The target is a DUF4279 domain-containing protein from Ottowia: MSFECEILCGAFDFDEGAFLKSQAVSMRDFSIEKGRIYRWANGRVPLEKPEYHKIKFKKLRHKTTNESTEKQIVYMYQNFILSQTAIQDYIDRHAATIDLFFKCSKGDLFRKFLIVQEADEPAGFFLNAAIIERLASCGLSVDIALNPSPNA

The starting design is a 79-residue minibinder: SLAGRPLTFRITQGALRRLARQLGRADSVYFEPVEDGGRPVLVARPVTAEERAAIRRFSPAEKRALARAELERVKAARR

Modelled complex:
Amino acid sequence: MSFECEILCGAFDFDEGAFLKSQAVSMRDFSIEKGRIYRWANGRVPLEKPEYHKIKFKKLRHKTTNESTEKQIVYMYQNFILSQTAIQDYIDRHAATIDLFFKCSKGDLFRKFLIVQEADEPAGFFLNAAIIERLASCGLSVDIALNPSPNA
Amino acid sequence: SLAGRPLTFRITQGALRRLARQLGRADSVYFEPVEDGGRPVLVARPVTAEERAAIRRFSPAEKRALARAELERVKAARR
């Protein structure tokens, strides 16, 4: 079983030149890509398929094994509790860059914290209240993808 | 059964704010995918006192040792 987390944000009319000028020192923890909207979240199809920019931050990855049933529950709680500090640090490390990305833009499209699990059977996960509050204060939604193992 | 199905869920910003307010004194929230009438849903609850006690039974040094051992096991499995 594995978990990974990723912050992704999208915006319209992004001024990449202004952003890169202000972000000159630290450029290796994210990538900027173009995207196009084929369908709005409400299901409507846009007339002109508007373009946007997406900033993707380097993924935070965590893997566990599920071979010991009794110890697996203990490992899940302890690994997820210990990972909460890593998740908090991940969000905090990127908060200023997120703010700058939107300051260099004229329209917010999305701000999301993506959790991806790969496992034979979907498992639960923990978030502490401080992380939930931090996600909310950063304007992030949480997207969760639960993917089966290749052999499932 | 949810096994073998790719599933996606979204917790909106507003739902996160409401959740934080309703469960703001809890140390942690557990999110679990379950079937409800054949439909997959994501449910959220505060961790139980028993779960919290199980987590706390180890000292900080023991927790670091368990995390280190798990990390080394994951590294070995990755090869």
């Amino acid at each position: 079983m594995s978990f990974e987390c990723e912050i992704l944000c999208g915006a319209f009319d992004f001024d990449e030149g202004a952003f890169l000028k202000s972000q000159a020192v630290s450029m290796r923890d994210f990538s900027i890509e173009k995207g196009r909207i084929y369908r709005w979240a409400n299901g409507r199809v846009p007339l002109e398929k508007p373009e946007y920019h997406k900033i993707k931050f380097k993924k935070l990855r965590h893997k566990t094994t599920n071979e010991s049933t009794e110890k697996q529950i203990v490992y899940m709680y302890q690994n997820f509790i210990l990972s909460q500090t890593a998740i908090q640090d991940y969000i905090d490390r990127h908060a200023a860059t997120i703010d700058l990305f939107f300051k260099c833009s004229k329209g917010d499209l999305f701000r999301k914290f993506l959790i991806v699990q790969e496992a034979d059977e979907p498992a639960g996960f923990f978030l502490n209240a401080a992380i939930i509050e931090r996600l909310a204060s950063c304007g992030l939604s949480v997207d969760i993808a639960l993917n089966p193992s290749p052999n499932a | 059964s949810l096994a073998g199905r790719p599933l996606t869920f979204r917790i909106t910003q507003g739902a996160l704010r409401r959740l934080a307010r309703q469960l703001g004194r809890a140390d942690s929230v557990y999110f679990e995918p379950v079937e409800d009438g054949g439909r997959p849903v994501l449910v959220a609850r505060p961790v139980t006192a028993e779960e919290r006690a199980a987590i706390r039974r180890f000292s900080p040094a023991e927790k670091r040792a368990l995390a280190r051992a798990e990390l080394e096991r994951v590294k070995a499995a990755r090869r």

The site consists mainly of two target strands, F125 to N128 and S141 to N147, and the intervening helix, which presents I132, E133 and A136. Binder strand 1 pairs with target V142, I144 and L146 through backbone hydrogen bonds, while strand 2 pairs with target F125, L127 and A129. Binder helix 1 lies against the target helix. All structures and binding outcomes described here come from computation, not experiment.

Each design makes replacements in the parent sequence, the best binder up to that point.

## Design 1: positions 19 and 27

Changing L to D at position 19 and D to V at position 27 is predicted to be severely damaging. In the parent, binder L19 grazes target I132, and binder D27 shares a backbone hydrogen bond with target A129. The variant cannot be placed reliably on the target. A charge near nonpolar I132 may be costly, but either replacement could be responsible, and neither is kept.

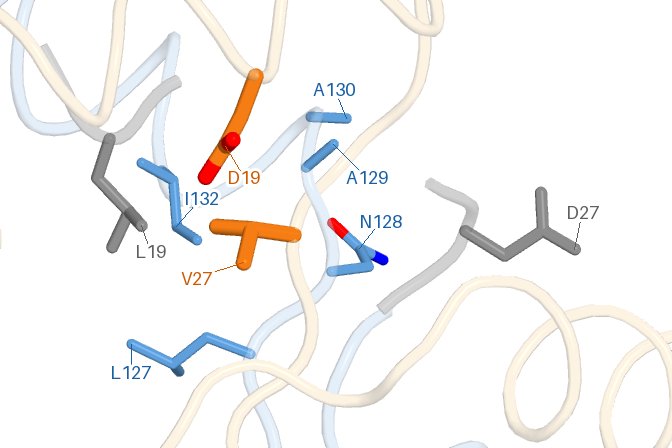
L to D at 19 and D to V at 27 are overlaid on the parent pose near target A129 and I132, with old side chains gray, new ones orange and target residues blue. Each close-up shows one of several predicted models, with close polar atoms joined by dashes; the description keeps to bonds found in a majority of the models.

## Design 2: positions 16 and 47

With L to M at position 16 and V to I at position 47, predicted affinity is essentially unchanged. The flexible methionine keeps leucine's contact with target V142 and trades S141 for I132 and L135. Isoleucine, like valine, rests on target F126. Both positions appear to accept similar hydrophobic residues, and the parent sequence stays.

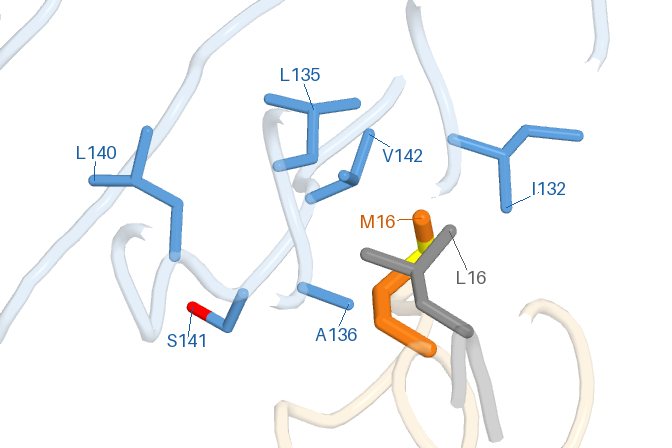
L to M at 16 is shown among target I132, L135, S141 and V142.

## Design 3: position 67

A to Q at position 67 is predicted to be tolerated, without benefit. The alanine, in binder helix 3, sits against target L82, whereas the longer, polar glutamine only brushes it. This contact seems to contribute little, and alanine stays.

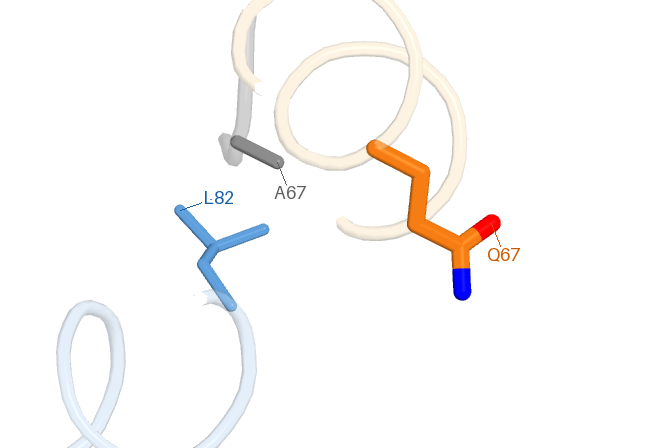
A to Q at 67 appears beside target L82, with the old binder overlaid on the new pose.

## Design 4: positions 58 and 66

Replacing F to V at position 58 and L to I at position 66 leaves computed binding about level. Neither residue at loop position 58 engages the target consistently. Binder L66 only skims target Q78, while isoleucine meets both Q78 and L82. The added contact brings no evident advantage, so the pair is dropped.

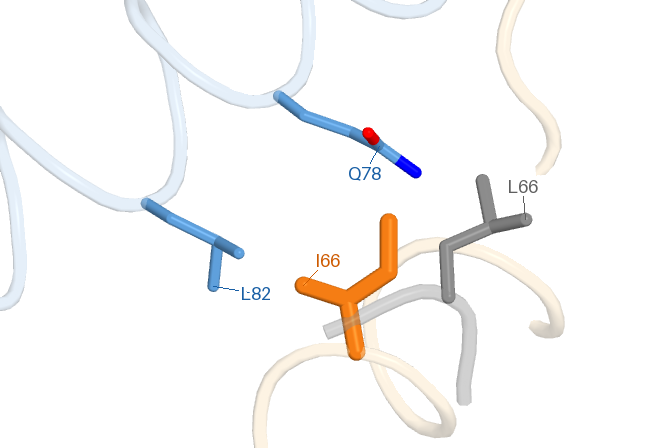
L to I at 66 faces target Q78 and L82, with the old binder overlaid on the new pose.

## Design 5: positions 20 and 26

A to V at position 20 and A to I at position 26 are together predicted to be neutral. Valine retains the contact with target E133 and reaches I132, while position 26 still just grazes target A129. Binder L16 loses target S141. The extra nonpolar bulk yields no net gain and is not adopted.

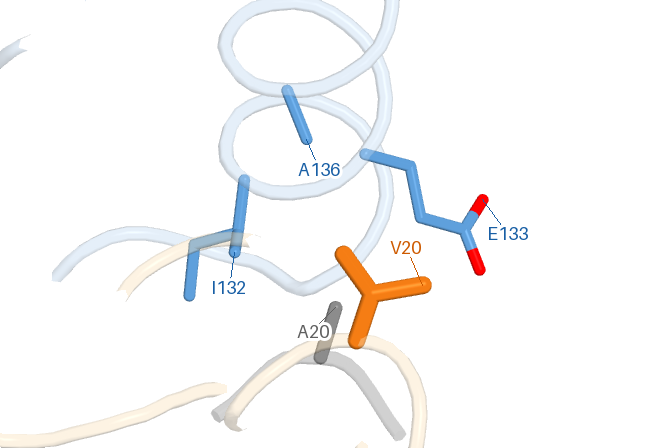
A to V at 20 is shown with target I132, E133 and A136.

## Design 6: position 30

After Y to F at position 30, computed binding hardly moves. Removing the hydroxyl removes a hydrogen bond to the backbone of target G124, but the ring still covers G124, F125 and F126. This suggests that the hydroxyl is dispensable. The parent sequence is unchanged.

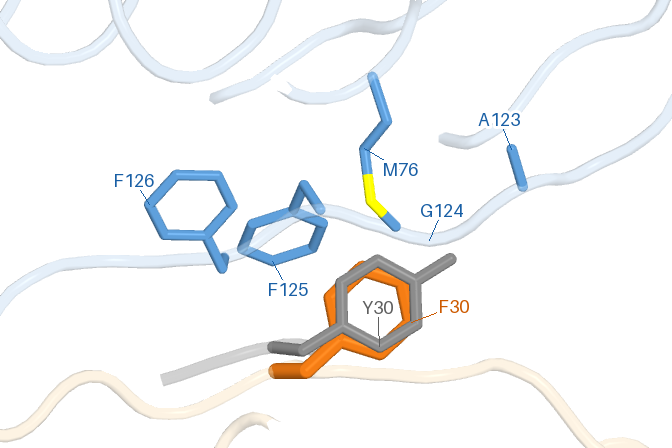
Y to F at 30 lies beside target G124, F125 and F126.

## Design 7: position 31

F to P at position 31 is predicted to destabilize the complex greatly. Binder F31 pairs its backbone with target F125 and sets its ring against F125, L127 and I132. With proline, no dependable binding arrangement emerges. Proline lacks both the aromatic ring and the amide hydrogen used in strand pairing, so it probably disrupts both roles. Phenylalanine stays.

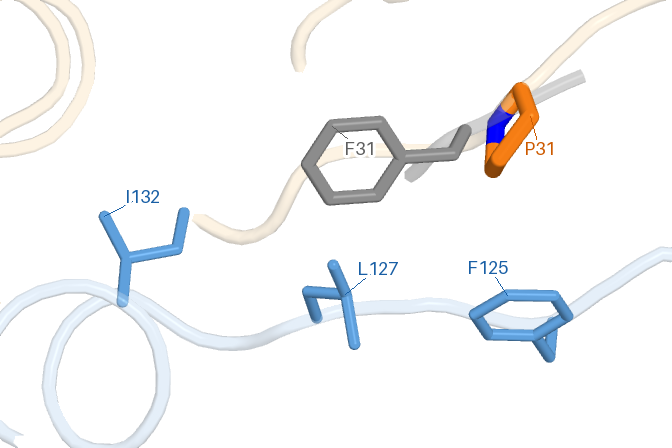
F to P at 31 is shown with target F125, L127 and I132.

## Design 8: position 13

With Q to N at position 13, predicted affinity increases. Glutamine, in binder helix 1, simply rests against target G139. Asparagine contacts G139 and L140 and hydrogen bonds to the target backbone at A136 and L140, while binder L16 gains contact with A136. Being one methylene shorter apparently positions the amide to meet the backbone where the target helix turns into a loop. This design becomes the parent sequence.

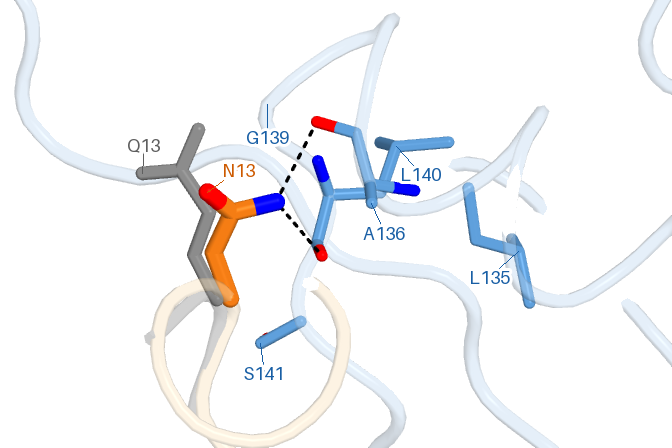
Q to N at 13 appears beside target A136, G139 and L140.

## Design 9: position 29

V to S at position 29 is predicted to be tolerated. The backbone hydrogen bond to target L127 survives, but the small, polar serine gives up valine's contact with target I132. Binder L23 also loses I132, while binder L19 gains it, perhaps in compensation. With no improvement, valine is retained.

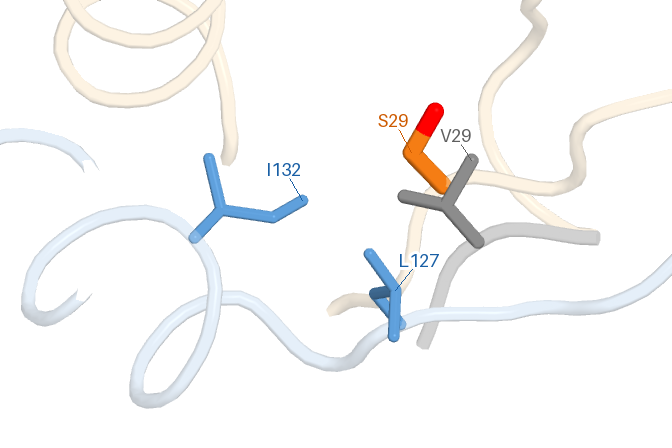
V to S at 29 is shown with target L127 and I132.

## Design 10: positions 7 and 33

When L to F at position 7 accompanies P to R at position 33, computed binding goes down sharply. Phenylalanine preserves leucine's backbone pairing and packing with target L146. Arginine also keeps L146 and adds a backbone hydrogen bond to target A123, but loses proline's packing against P122 and A123. Binder F9 and I11 lose packing along the target strand. Weakened nonpolar contact is a plausible cause, though neither replacement can be singled out. Both are discarded.

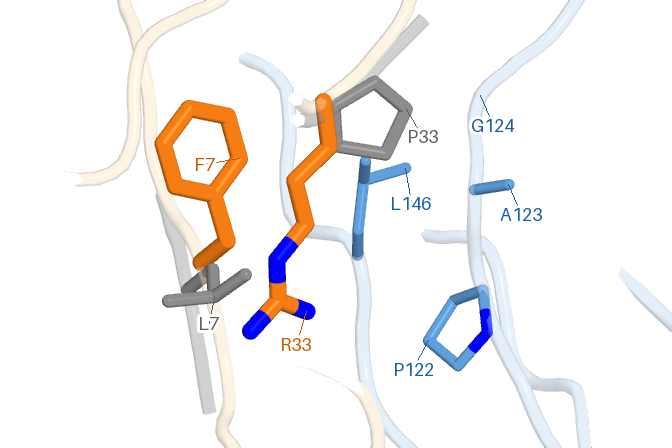
L to F at 7 and P to R at 33 appear with target P122, A123 and L146.

## Design 11: positions 16 and 33

L to Y at position 16 with P to M at position 33 is predicted to be highly damaging. Tyrosine exchanges target S141 for L135 and hydrogen bonds to the V142 backbone. Methionine loses target P122 and A123 and scarcely reaches L146. The binder shifts, and its P6, L7 and F9 lose packing. Both designs lacking P33 fare badly, which suggests that proline's compact ring matters, although each carries another replacement. The parent sequence stands.

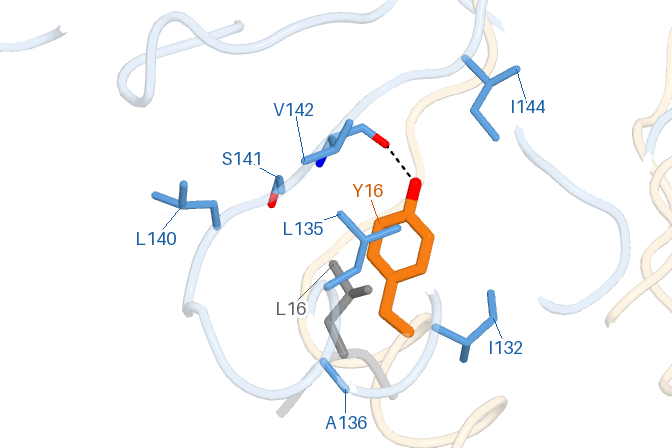
L to Y at 16 is shown among target L135, A136, S141 and V142.

## Design 12: positions 2 and 3

With L to T at position 2 and A to N at position 3, predicted affinity decreases. Binder L2 lies against target P122, and binder A3 lightly touches the target loop from D120 to P122. Neither polar replacement holds a contact, and binder P6 and L7 lose packing too. A nonpolar N-terminal segment may help secure this edge of the interface. The pair is rejected.

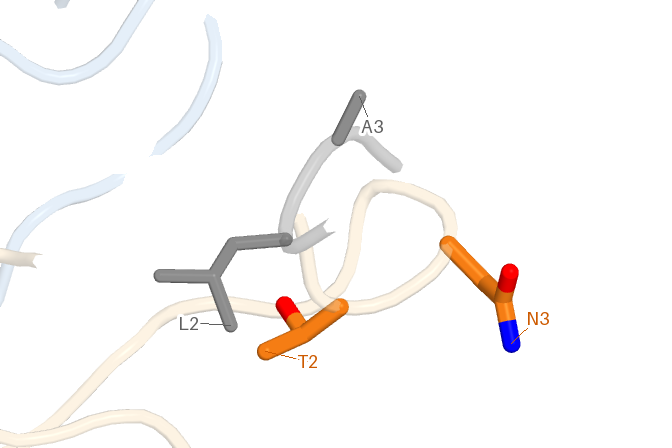
L to T at 2 and A to N at 3 are shown with the old binder overlaid on the new pose and no target residue near enough to draw.

## Design 13: positions 10 and 31

Combining R to N at position 10 with F to L at position 31 is predicted to destabilize the complex. Asparagine removes a like charge near target K112, but reduces the salt bridge with target D143 to a hydrogen bond. Leucine keeps the strand pairing and the contact with target L127, yet no longer packs against target F125. Either loss could explain the result, and neither replacement is kept.

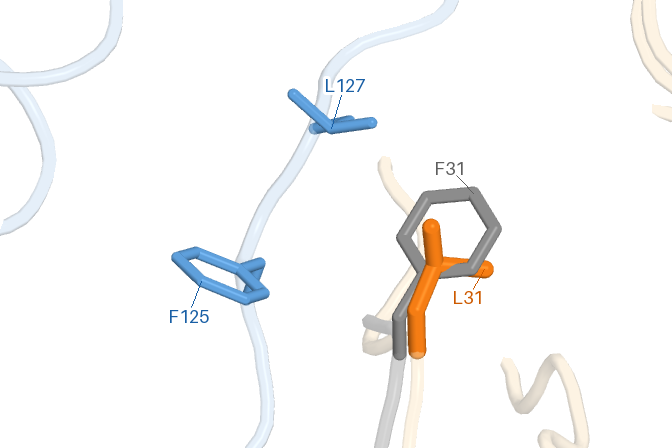
F to L at 31 lies beside target F125 and L127.

## Design 14: position 52

R to K at position 52 makes no appreciable difference to predicted affinity. The positive charge in binder helix 2 is conserved, and neither side chain maintains a target contact in this background. Arginine remains.

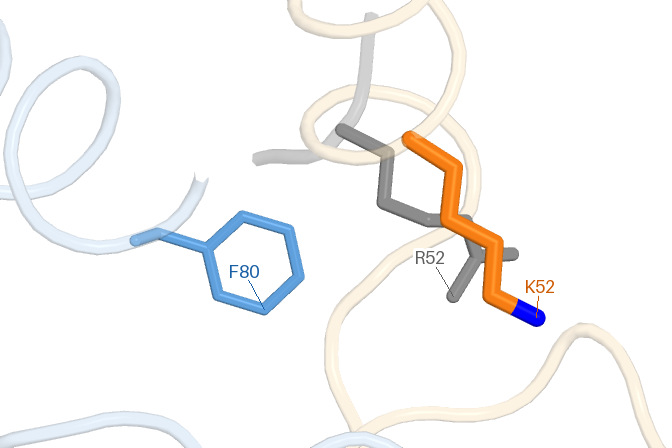
R to K at 52 is shown with target F80.

## Design 15: positions 13 and 55

Following N to W at position 13 and I to Y at position 55, computed binding goes down. Tryptophan keeps the hydrogen bond to target A136 and gains packing there, plus a bond from its backbone to target S141, but loses the bond to L140. Tyrosine, like isoleucine, contacts target Y77 and F80. Binder L7 and F9 both lose packing with target L146. The bulky indole may fit less well, though its effect is not isolated. The parent sequence is retained.

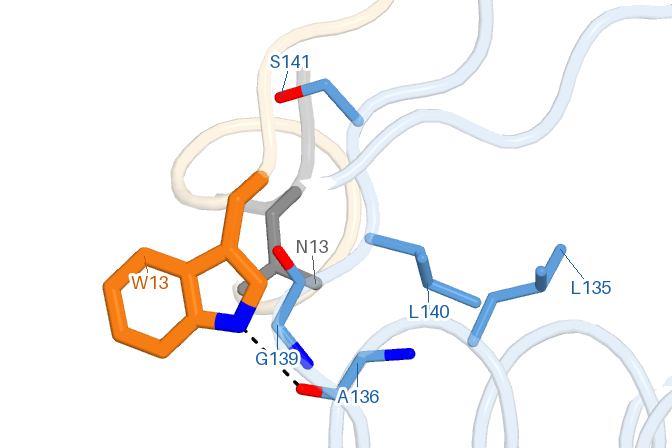
N to W at 13 appears beside target A136, G139, L140 and S141.

## Design 16: positions 6 and 56

P to N at position 6 with R to E at position 56 is predicted to be advantageous. Proline rests on target P148, whereas asparagine only skims L146 to P148. Glutamate lies against target F126, where arginine has no lasting contact. Binder L16, L19 and L23 gain contacts along the target helix, while binder I11, Y30 and P33 lose some packing. The gain may reflect this redistribution, but cannot be assigned to one replacement. Both enter the parent sequence.

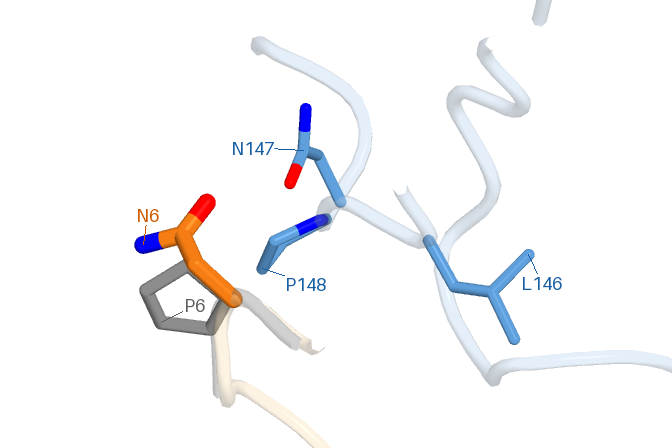
P to N at 6 is shown with target L146, N147 and P148.

## Design 17: position 27

D to A at position 27 lowers predicted affinity. The backbone hydrogen bond to target A129 persists, so the local contacts do not explain the decline. Binder L16, L23 and F31 lose contacts with the target helix, although binder I11 and P33 regain others, suggesting an indirect effect. Aspartate stays.

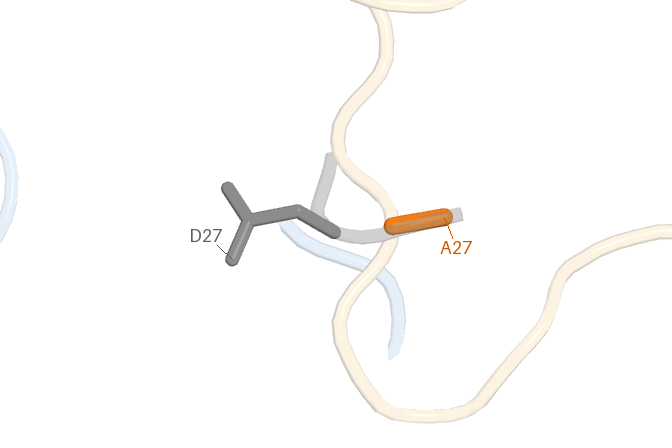
D to A at 27 is shown with no target residue close enough to draw.

## Design 18: positions 2 and 23

Together, L to A at position 2 and L to F at position 23 are predicted to be damaging. Alanine loses target P122, as does binder L7, while phenylalanine meets the same target residues as leucine: A129, I132 and E133. The result echoes threonine at position 2 and suggests a need for leucine's nonpolar reach, although neither design isolates it. The pair is not adopted.

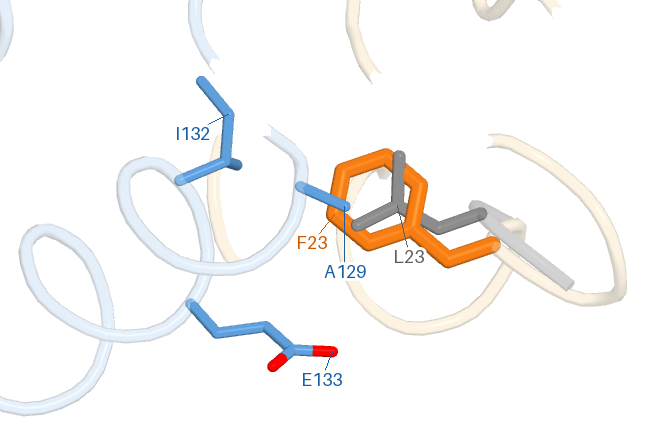
L to F at 23 faces target A129, I132 and E133.

## The resulting sequence

The best design overall is design 16: SLAGRNLTFRITNGALRRLARQLGRADSVYFEPVEDGGRPVLVARPVTAEERAAIERFSPAEKRALARAELERVKAARR

It carries P to N at position 6, Q to N at position 13 and R to E at position 56. Its computed binding is far better than that of the start, and its interface is modelled with confidence.

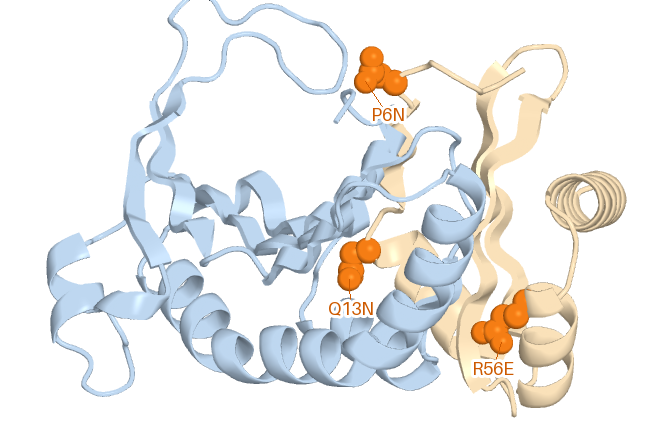
The final complex has the target in pale blue, the binder in pale orange and the side chains that differ from the start as orange spheres.

## What the target favors

The predictions favor a binder that pairs with both target strands, through binder positions 7, 9 and 11 and positions 27, 29 and 31, and covers the adjoining surface with nonpolar side chains. The clearest preferences are a short amide at binder position 13, aspartate at 27 and phenylalanine at 31. Paired replacements give more tentative support to leucine at 2, arginine at 10 opposite target D143, proline at 33, and asparagine at 6 together with glutamate at 56. Leucines at binder positions 16, 19 and 23 suit the target helix, while positions 29 and 30 allow some latitude.

The predictions argue against proline at 31 and, less certainly, against a charge at 19, large aromatics at 13 or 16, and small or polar residues at 2. They favor added contacts when the existing strand pairing and nonpolar packing stay largely intact.